# Mutating a minibinder against a phage tail assembly chaperone

The target, phage tail assembly chaperone protein (TAC): MADVTGALHHDFGGKTYTLRLTLGGISKLQGKYGNDLGGLLDGGIEGVPPFGMMIDIIAAALEKGERISADDAADLADDMLTADRSIMEKVMKAAFPDQVGNAQAPKAKT

The starting design, a 68-residue minibinder: SEVARELRDHRAYSRTMARVFDEKLEANAGGSERARLARRALRVLQPIFARGMAEGERYLERRLRAEQ

The predicted pose of the binder on its target:
């Protein structure tokens, strides 16, 4: 199962964090948004920033990778995403590695 | 304007991430159990992300309209 749920090791604030997007973390996201969106689709414009759902994805990966509380994971995810928006792309690449796409390495070396 | 630039950047990011999802679905198009699980995970994540991007876009469009 490691090749479907690979971990990203991400340096932030002088510490290396493990971000692991797992099927269990994804299942929690589906339960959260399936409930809430059904009740507040048109009425809830204010209060949710445009990146709130991305923060929740990164937080789910931190919860599994670092074994920390949901609140601590959300705070840390907010900081990480604010500092480096490409972290979402990196987490996706770690969780779903490409076996075909790496044949084209950058050729800047001798 | 600042809002117009933010809207353009938001759309470009949204398009980039949509491509990432499509690429990962394509890379996992095979019939193996692992590929099936990966596609199922991606199909759960994709609409959550897309809805967040659409909500952000609507917000910025409203802000742009209010500037005029």
């Amino acid at each position: 199962m490691a090749d479907v749920t690979g971990a990203l090791h991400h340096d932030f604030g002088g510490k290396t964090y493990t971000l692991r997007l797992t099927l269990g973390g994804i299942s929690k996201l589906q339960g959260k948004y399936g409930n809430d969106l059904g009740g507040l689709l048109d009425g809830g414009i204010e209060g949710v920033p445009p990146f709130g759902m991305m923060i929740d994805i990164i937080a789910a990966a931190l919860e599994k990778g670092e074994r920390i509380s949901a609140d601590d994971a959300a705070d840390l995810a907010d900081d990480m995403l604010t500092a480096d928006r490409s972290i979402m792309e990196k987490v996706m690449k770690a969780a779903f590695p490409d076996q075909v796409g790496n044949a084209q390495a950058p050729k800047a070396k001798t | 304007s600042e809002v117009a630039r933010e809207l353009r950047d938001h759309r470009a990011y949204s398009r980039t991430m949509a491509r990432v999802f499509d690429e990962k679905l394509e890379a996992n198009a095979g019939g193996s159990e692992r590929a099936r699980l990966a596609r199922r995970a991606l199909r759960v994540l994709q609409p959550i992300f897309a809805r967040g991007m659409a909500e952000g876009e609507r917000y910025l469009e409203r802000r742009l309209r209010a500037e005029q």

The site was a largely helical surface of TAC, with a greasy patch formed by I26, M54, I57, M88, M92 and F96 and charged residues such as E89, K93 and D98 nearby. The binder laid two helices across it. Helix 1 ran past target M88, E89 and M92, helix 2 passed I26, Y33 and I57, and both reached M54 and F96. All structures here were generated by a model, and all effects on binding were predicted from them rather than measured.

Round 1. Y13F and T16H changed helix 1, where Y13 rested on target M54 and T16 had no steady partner. Predicted binding was much stronger, and the pair became the working design. F13 packed against target M54, R85 and M88, while H16 lay against target E89 and hydrogen-bonded to it. Dropping the hydroxyl probably suited the methionines, and histidine could reach farther than threonine, but their separate contributions are unknown.

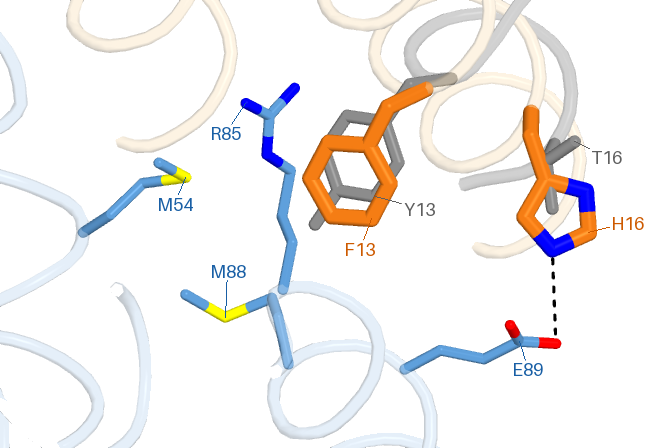
Y13F and T16H near target M54, R85, M88 and E89, with old side chains gray, new ones orange and target residues blue. Here and below, any dashes link polar atoms that lie close in one sampled model; the text counts only contacts that most of the models share.

Round 2. E55R reversed a charge on helix 2, where the glutamate only grazed target V48 and M53. The mutation was expected to enhance affinity and was kept. R55 packed on target L41, although binder R51 lost its contact with target M53. A positive side chain plausibly suited the neighborhood of the acidic target D42, though no salt bridge appeared.

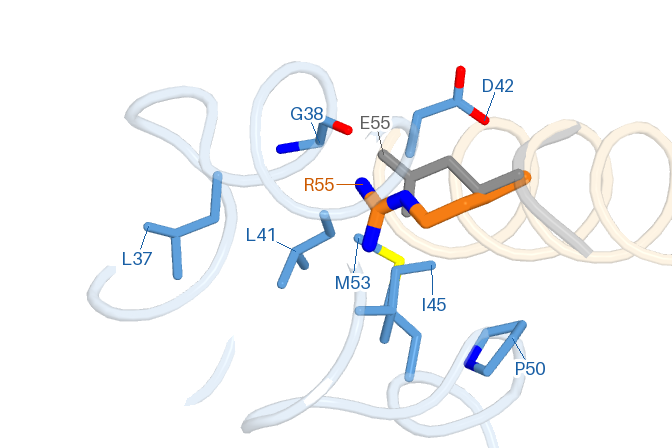
E55R near target L41, D42 and M53, with the old binder laid onto the new pose.

Round 3. N28M replaced a helix 1 residue that had no consistent contact with TAC. Predicted affinity was about the same, so N28 stayed. The methionine reached target F96, but binder F13 came away from target M54, and the gain and loss may have cancelled.

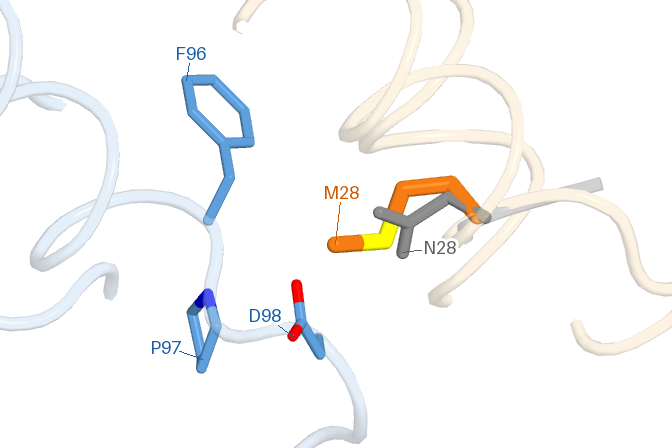
N28M near target F96, P97 and D98, with the old binder overlaid on the new pose.

Round 4. R34K exchanged one positive residue for another on helix 2. The arginine had begun in a salt bridge with target D3, but by now only brushed D3, V4, P97 and Q99. Computed binding hardly moved, and the mutation was left out. K34 just skimmed target Q99, suggesting that neither side chain held much.

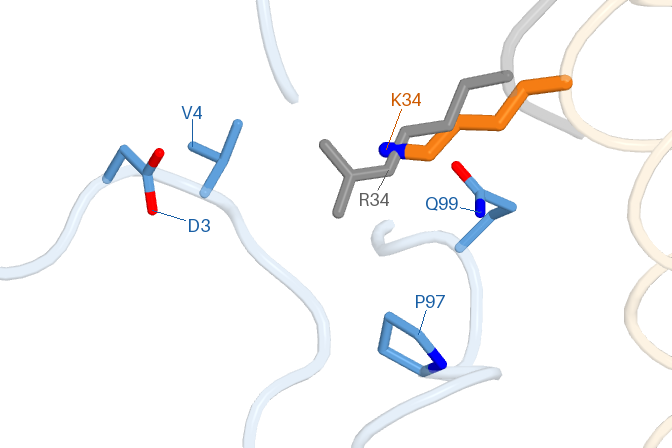
R34K with target D3, V4, P97 and Q99.

Round 5. D9Q removed a negative charge from helix 1 that was in faint contact with target R85. The change was computed to be neutral and was not adopted. Q9 met R85 just as lightly. Elsewhere, binder R51 regained target M53 and R55 hydrogen-bonded to the backbone of target I45, without apparent benefit.

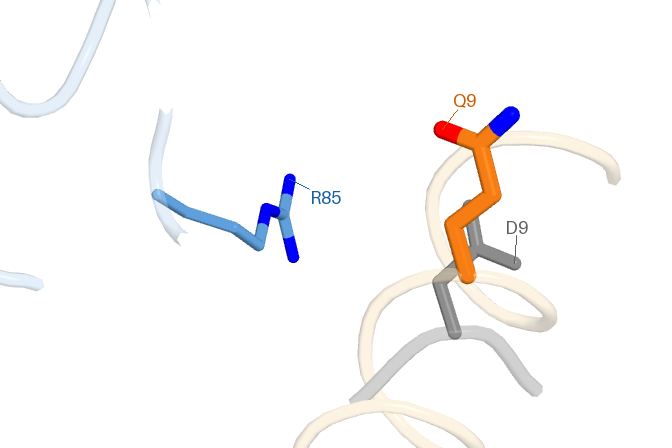
D9Q beside target R85.

Round 6. K24R and A38S, one on each helix, flanked target F96. Both old residues packed on it, and K24 also lay against target K93 and hydrogen-bonded to the F96 backbone. The pair was predicted to boost binding and joined the working design. Those contacts survived, R24 formed a salt bridge with target D98, and binder I48 picked up target M53. Lysine had made that bridge in the starting design but had since lost it. Arginine's broad charged tip may hold D98 and the backbone together more easily, though neither mutation was tested alone.

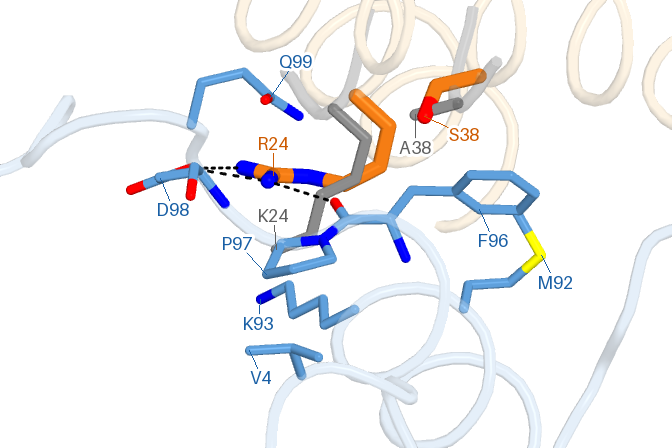
K24R and A38S with target K93, F96 and D98 among the surrounding residues.

Round 7. M17F and A27F put aromatic rings on helix 1. M17 had packed on target M88 and E89, while A27 scarcely reached target D98 and Q99. Predicted affinity was far lower, and both were dropped. F17 kept the same partners and F27 lay against D98. Binder F13 and I48 found new contacts, but H10, H16 and I48 lost their packing on target F51, E89 and M53, respectively. A rigid ring may have fitted worse than flexible methionine, or an acidic loop may have been a poor partner for phenylalanine.

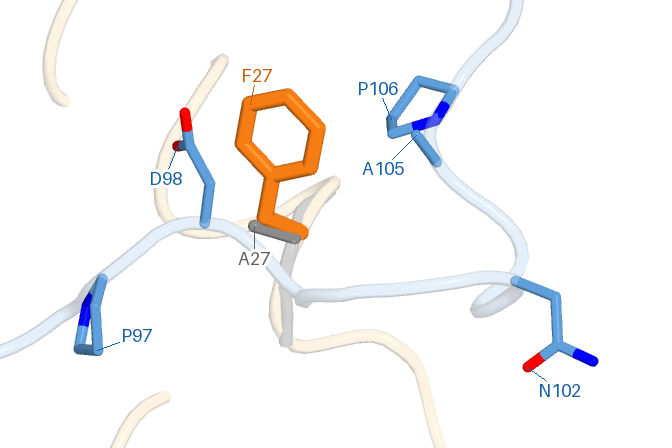
A27F beside target P97 and D98.

Round 8. A41F and L42E altered neighbors on helix 2 that both packed on target F96. They were predicted to diminish binding sharply and were discarded. The complex could not be modelled with confidence, so no new contacts could be read. Crowding at position 41 or a charge in a greasy environment at 42 could each account for this.

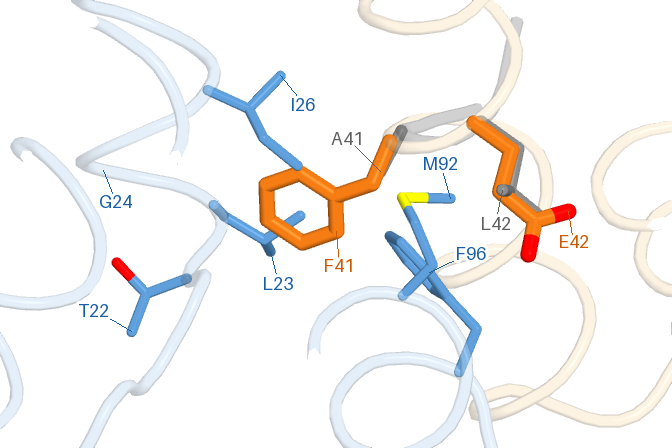
A41F and L42E near target I26, M92 and F96, with the variant laid onto the earlier design's pose.

Round 9. H16E and G52Q replaced the histidine bonded to target E89 and a helix 2 glycine that lightly touched target P50 and M53. Predicted binding was much weaker, and the working design stood. E16 placed its negative charge close to E89, a likely source of repulsion. Q52 packed on target M53, but binder H10 and Y59 lost target F51, and L45 lost target I57. Despite fresh contacts from binder A27 and Y59, the added bulk may have unseated helix 2.

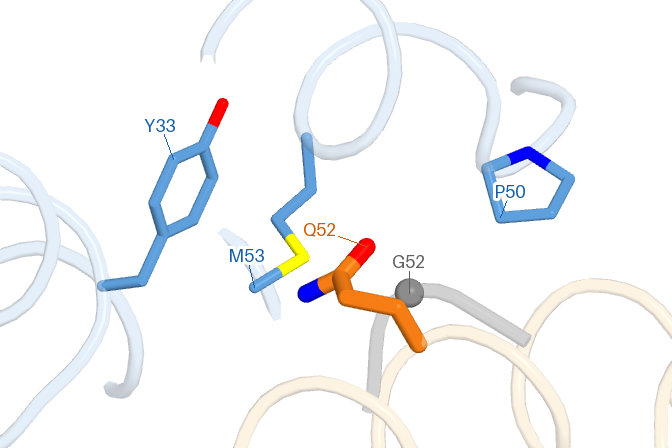
G52Q with target Y33, P50 and M53.

Round 10. F49N and R51P both fell on helix 2. F49 sat among target M53, M54 and M88, and R51 hydrogen-bonded to the backbone of target Y33. The combination was computed to be highly unfavorable and was set aside. No reliable binding arrangement emerged. Asparagine is a poor substitute for a ring among methionines, and proline tends to break helices, so either could have been responsible.

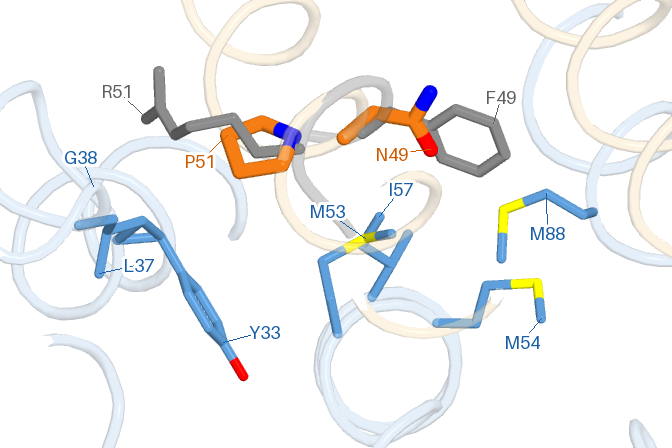
F49N and R51P near target Y33, M53, M54 and M88, with the variant placed on the earlier design's pose.

Round 11. A35M and L37V changed helix 2 residues in marginal contact with target Q99 and L23, respectively. Predicted affinity was essentially unchanged, and neither was carried forward. M35 now packed on Q99 and V37 on L23, while binder I48 lost target M53. Closer contact at the rim apparently counted for little.

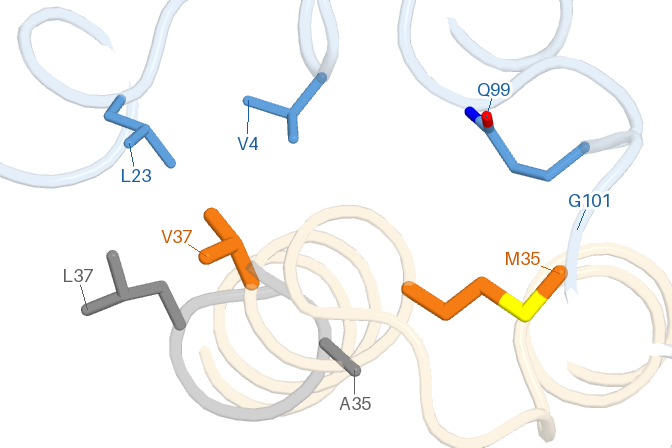
A35M and L37V with target V4, L23, Q99 and G101.

Round 12. A41K and L42Y returned to the alanine and leucine resting on target F96. The pair was expected to reduce affinity greatly and was not kept. As in round 8, the model could not settle on a trustworthy complex. This patch may have had no room for a long charged side chain or for a larger, hydroxyl-bearing ring.

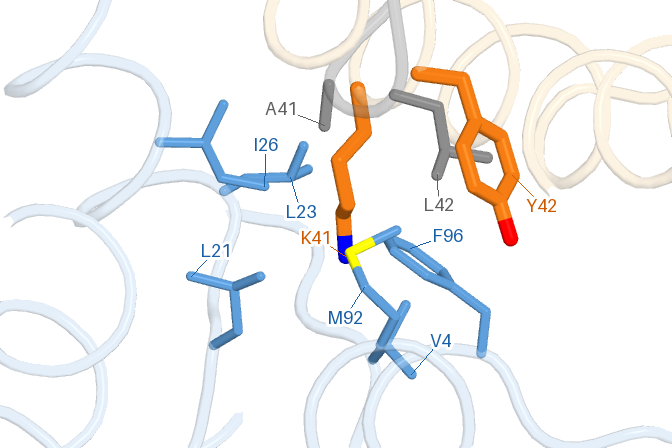
A41K and L42Y near target L23, I26, M92 and F96.

Round 13. R55E and Y59W changed the far end of helix 2. By now R55 hydrogen-bonded to the backbone of target V48 and packed on P50, while Y59 lay on target P50 and F51. Predicted binding was weaker, so R55 and Y59 remained. W59 added target P49 and binder R58 formed a salt bridge with target D42, but E55, now on target L41, lost the hydrogen bond and sat close to D42's like charge. Together with round 2, this points to the glutamate as a liability and leaves the tryptophan's effect unresolved.

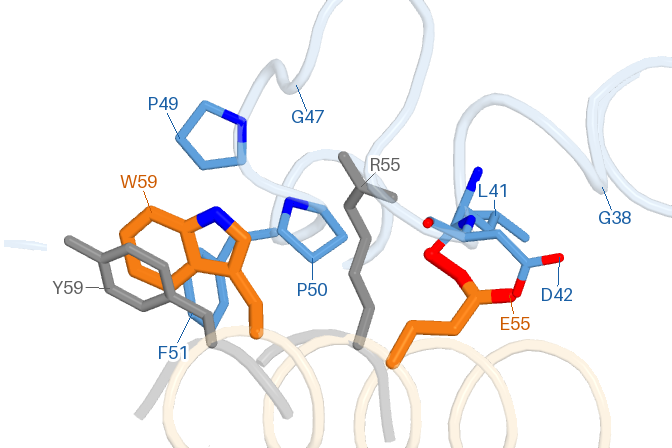
R55E and Y59W with target L41, D42, P49, P50 and F51.

Round 14. F49V shrank the side chain nestled against target M53, M54 and M88. On its own it was predicted to diminish binding severely, and F49 was retained. Valine reached none of those methionines and only grazed target I57, while binder I48 also lost target M53. Being hydrophobic was evidently not enough here: the position seemed to need the size and reach of the ring.

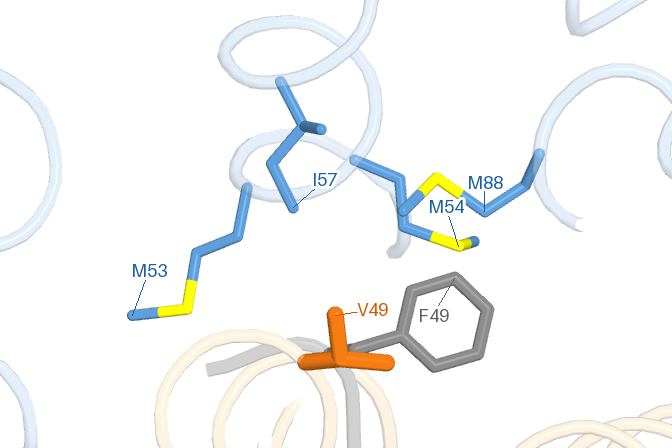
F49V with target M53, M54, I57 and M88.

Round 15. H16S and G52I revisited the histidine on target E89 and the glycine skimming target P50 and M53. Predicted affinity was much lower, and the pair was dropped. S16 still hydrogen-bonded to E89 but no longer packed on it. I52 pressed on target M53, and binder L45 traded target I57 for I26, Y59 traded target F51 for G47, and H10 lost F51. The resemblance to round 9 suggests that filling position 52 shifted the binder, though the serine may share the blame.

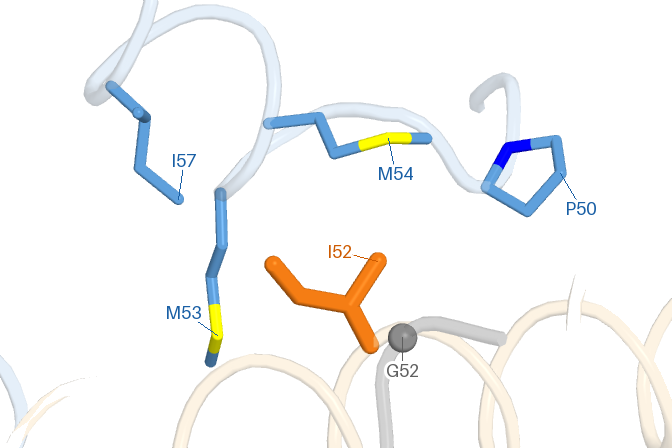
G52I with target P50, M53, M54 and I57.

Round 16. V20N made a polar residue of the helix 1 valine that packed on target E89. It was computed to be unfavorable, and V20 stayed. N20 made only glancing contact with target E89 and M92, binder R24 sat near the like charge of target K93, and I48 lost target M53. Valine had probably covered the nonpolar stem of E89, which asparagine did poorly, with no hydrogen bond in return.

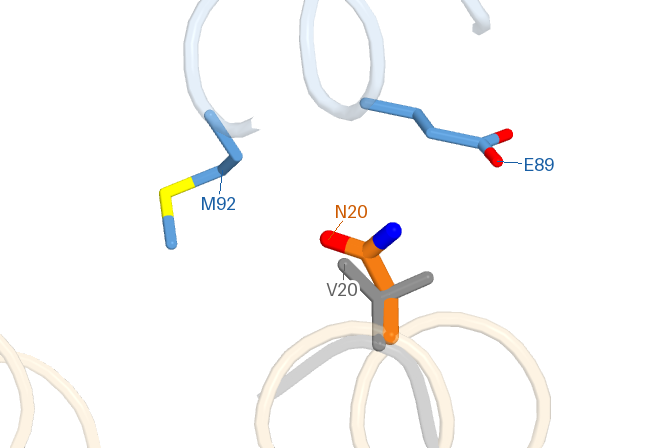
V20N with target E89 and M92.

Round 17. A35D and L42A changed an alanine at the fringe of target Q99 and the leucine on target F96. Predicted binding was far weaker, and neither was adopted. The binder's placement was too uncertain to assign contacts. Position 35 had accepted methionine, and every variant lacking L42 had lost a dependable pose, which casts suspicion on removing the leucine. An effect of the new negative charge could not be excluded.

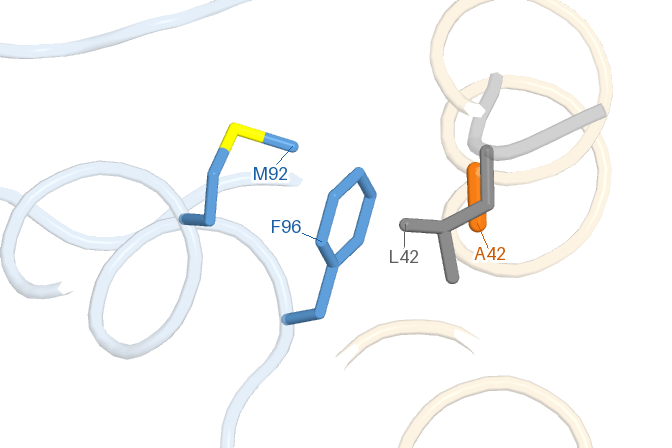
L42A with target M92 and F96.

Round 18. F21L and G52Y replaced the helix 1 phenylalanine on target M92 and the glycine next to target P50 and M53. They were expected to reduce affinity and were left out. L21 still packed on M92, and Y52 lay against target Y33 and M53 and hydrogen-bonded to target D36. Binder I48, F49 and Y59 gained contacts, but H10 again lost target F51, L45 lost target I57, and I48 lost target M53. Tyrosine's own interactions may have partly offset the displacement, although the smaller L21 could also have had a cost.

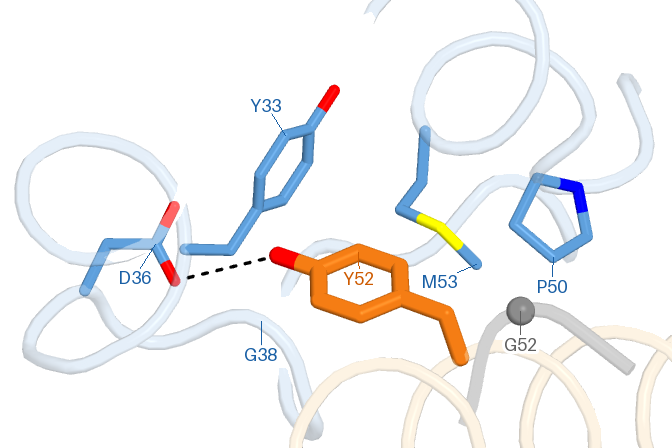
G52Y with target Y33, D36 and M53.

The best design overall came from round 6 and carried Y13F, T16H, K24R, A38S and E55R. Its interface was modelled with confidence, and its predicted binding was much stronger than that of the starting design.

The final sequence: SEVARELRDHRAFSRHMARVFDERLEANAGGSERARLSRRALRVLQPIFARGMARGERYLERRLRAEQ

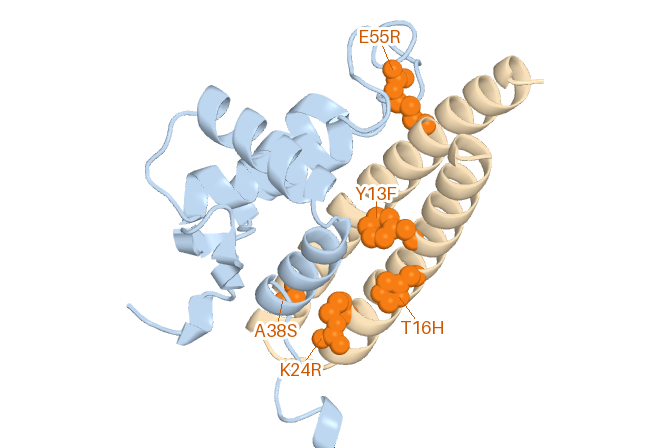
The whole final complex, with TAC pale blue, the binder pale orange and side chains that differ from the start shown as orange spheres.

The predictions favored a closely fitted hydrophobic center. Binder F49 had the clearest support, as a large ring against target M53, M54 and M88. Around it, F13, M17, F21, L45 and M53 covered the target's methionines, V20 supplied a nonpolar surface for the stem of target E89, and H10, Y59 and L60 met target F51. At target F96, the favored pairing was a small alanine at binder position 41 and leucine at 42, though these were only ever changed alongside another mutation.

At the edges, the predictions favored histidine at binder position 16 to bond with target E89, arginine at 24 for target D98 and the F96 backbone, and arginine at 55 for the loop around target V48 and P50. They argued against acids facing target E89 or D42, a smaller residue at binder position 49, asparagine at 20, and paired rings at 17 and 27. Glycine looked safest at 52, since every variant that filled it lost contacts with target F51 and I57. The changes tried at binder positions 9, 28, 34 and 37, and methionine at 35, made little difference to predicted affinity, so an extra contact at the rim was no substitute for preserving the fit at the center.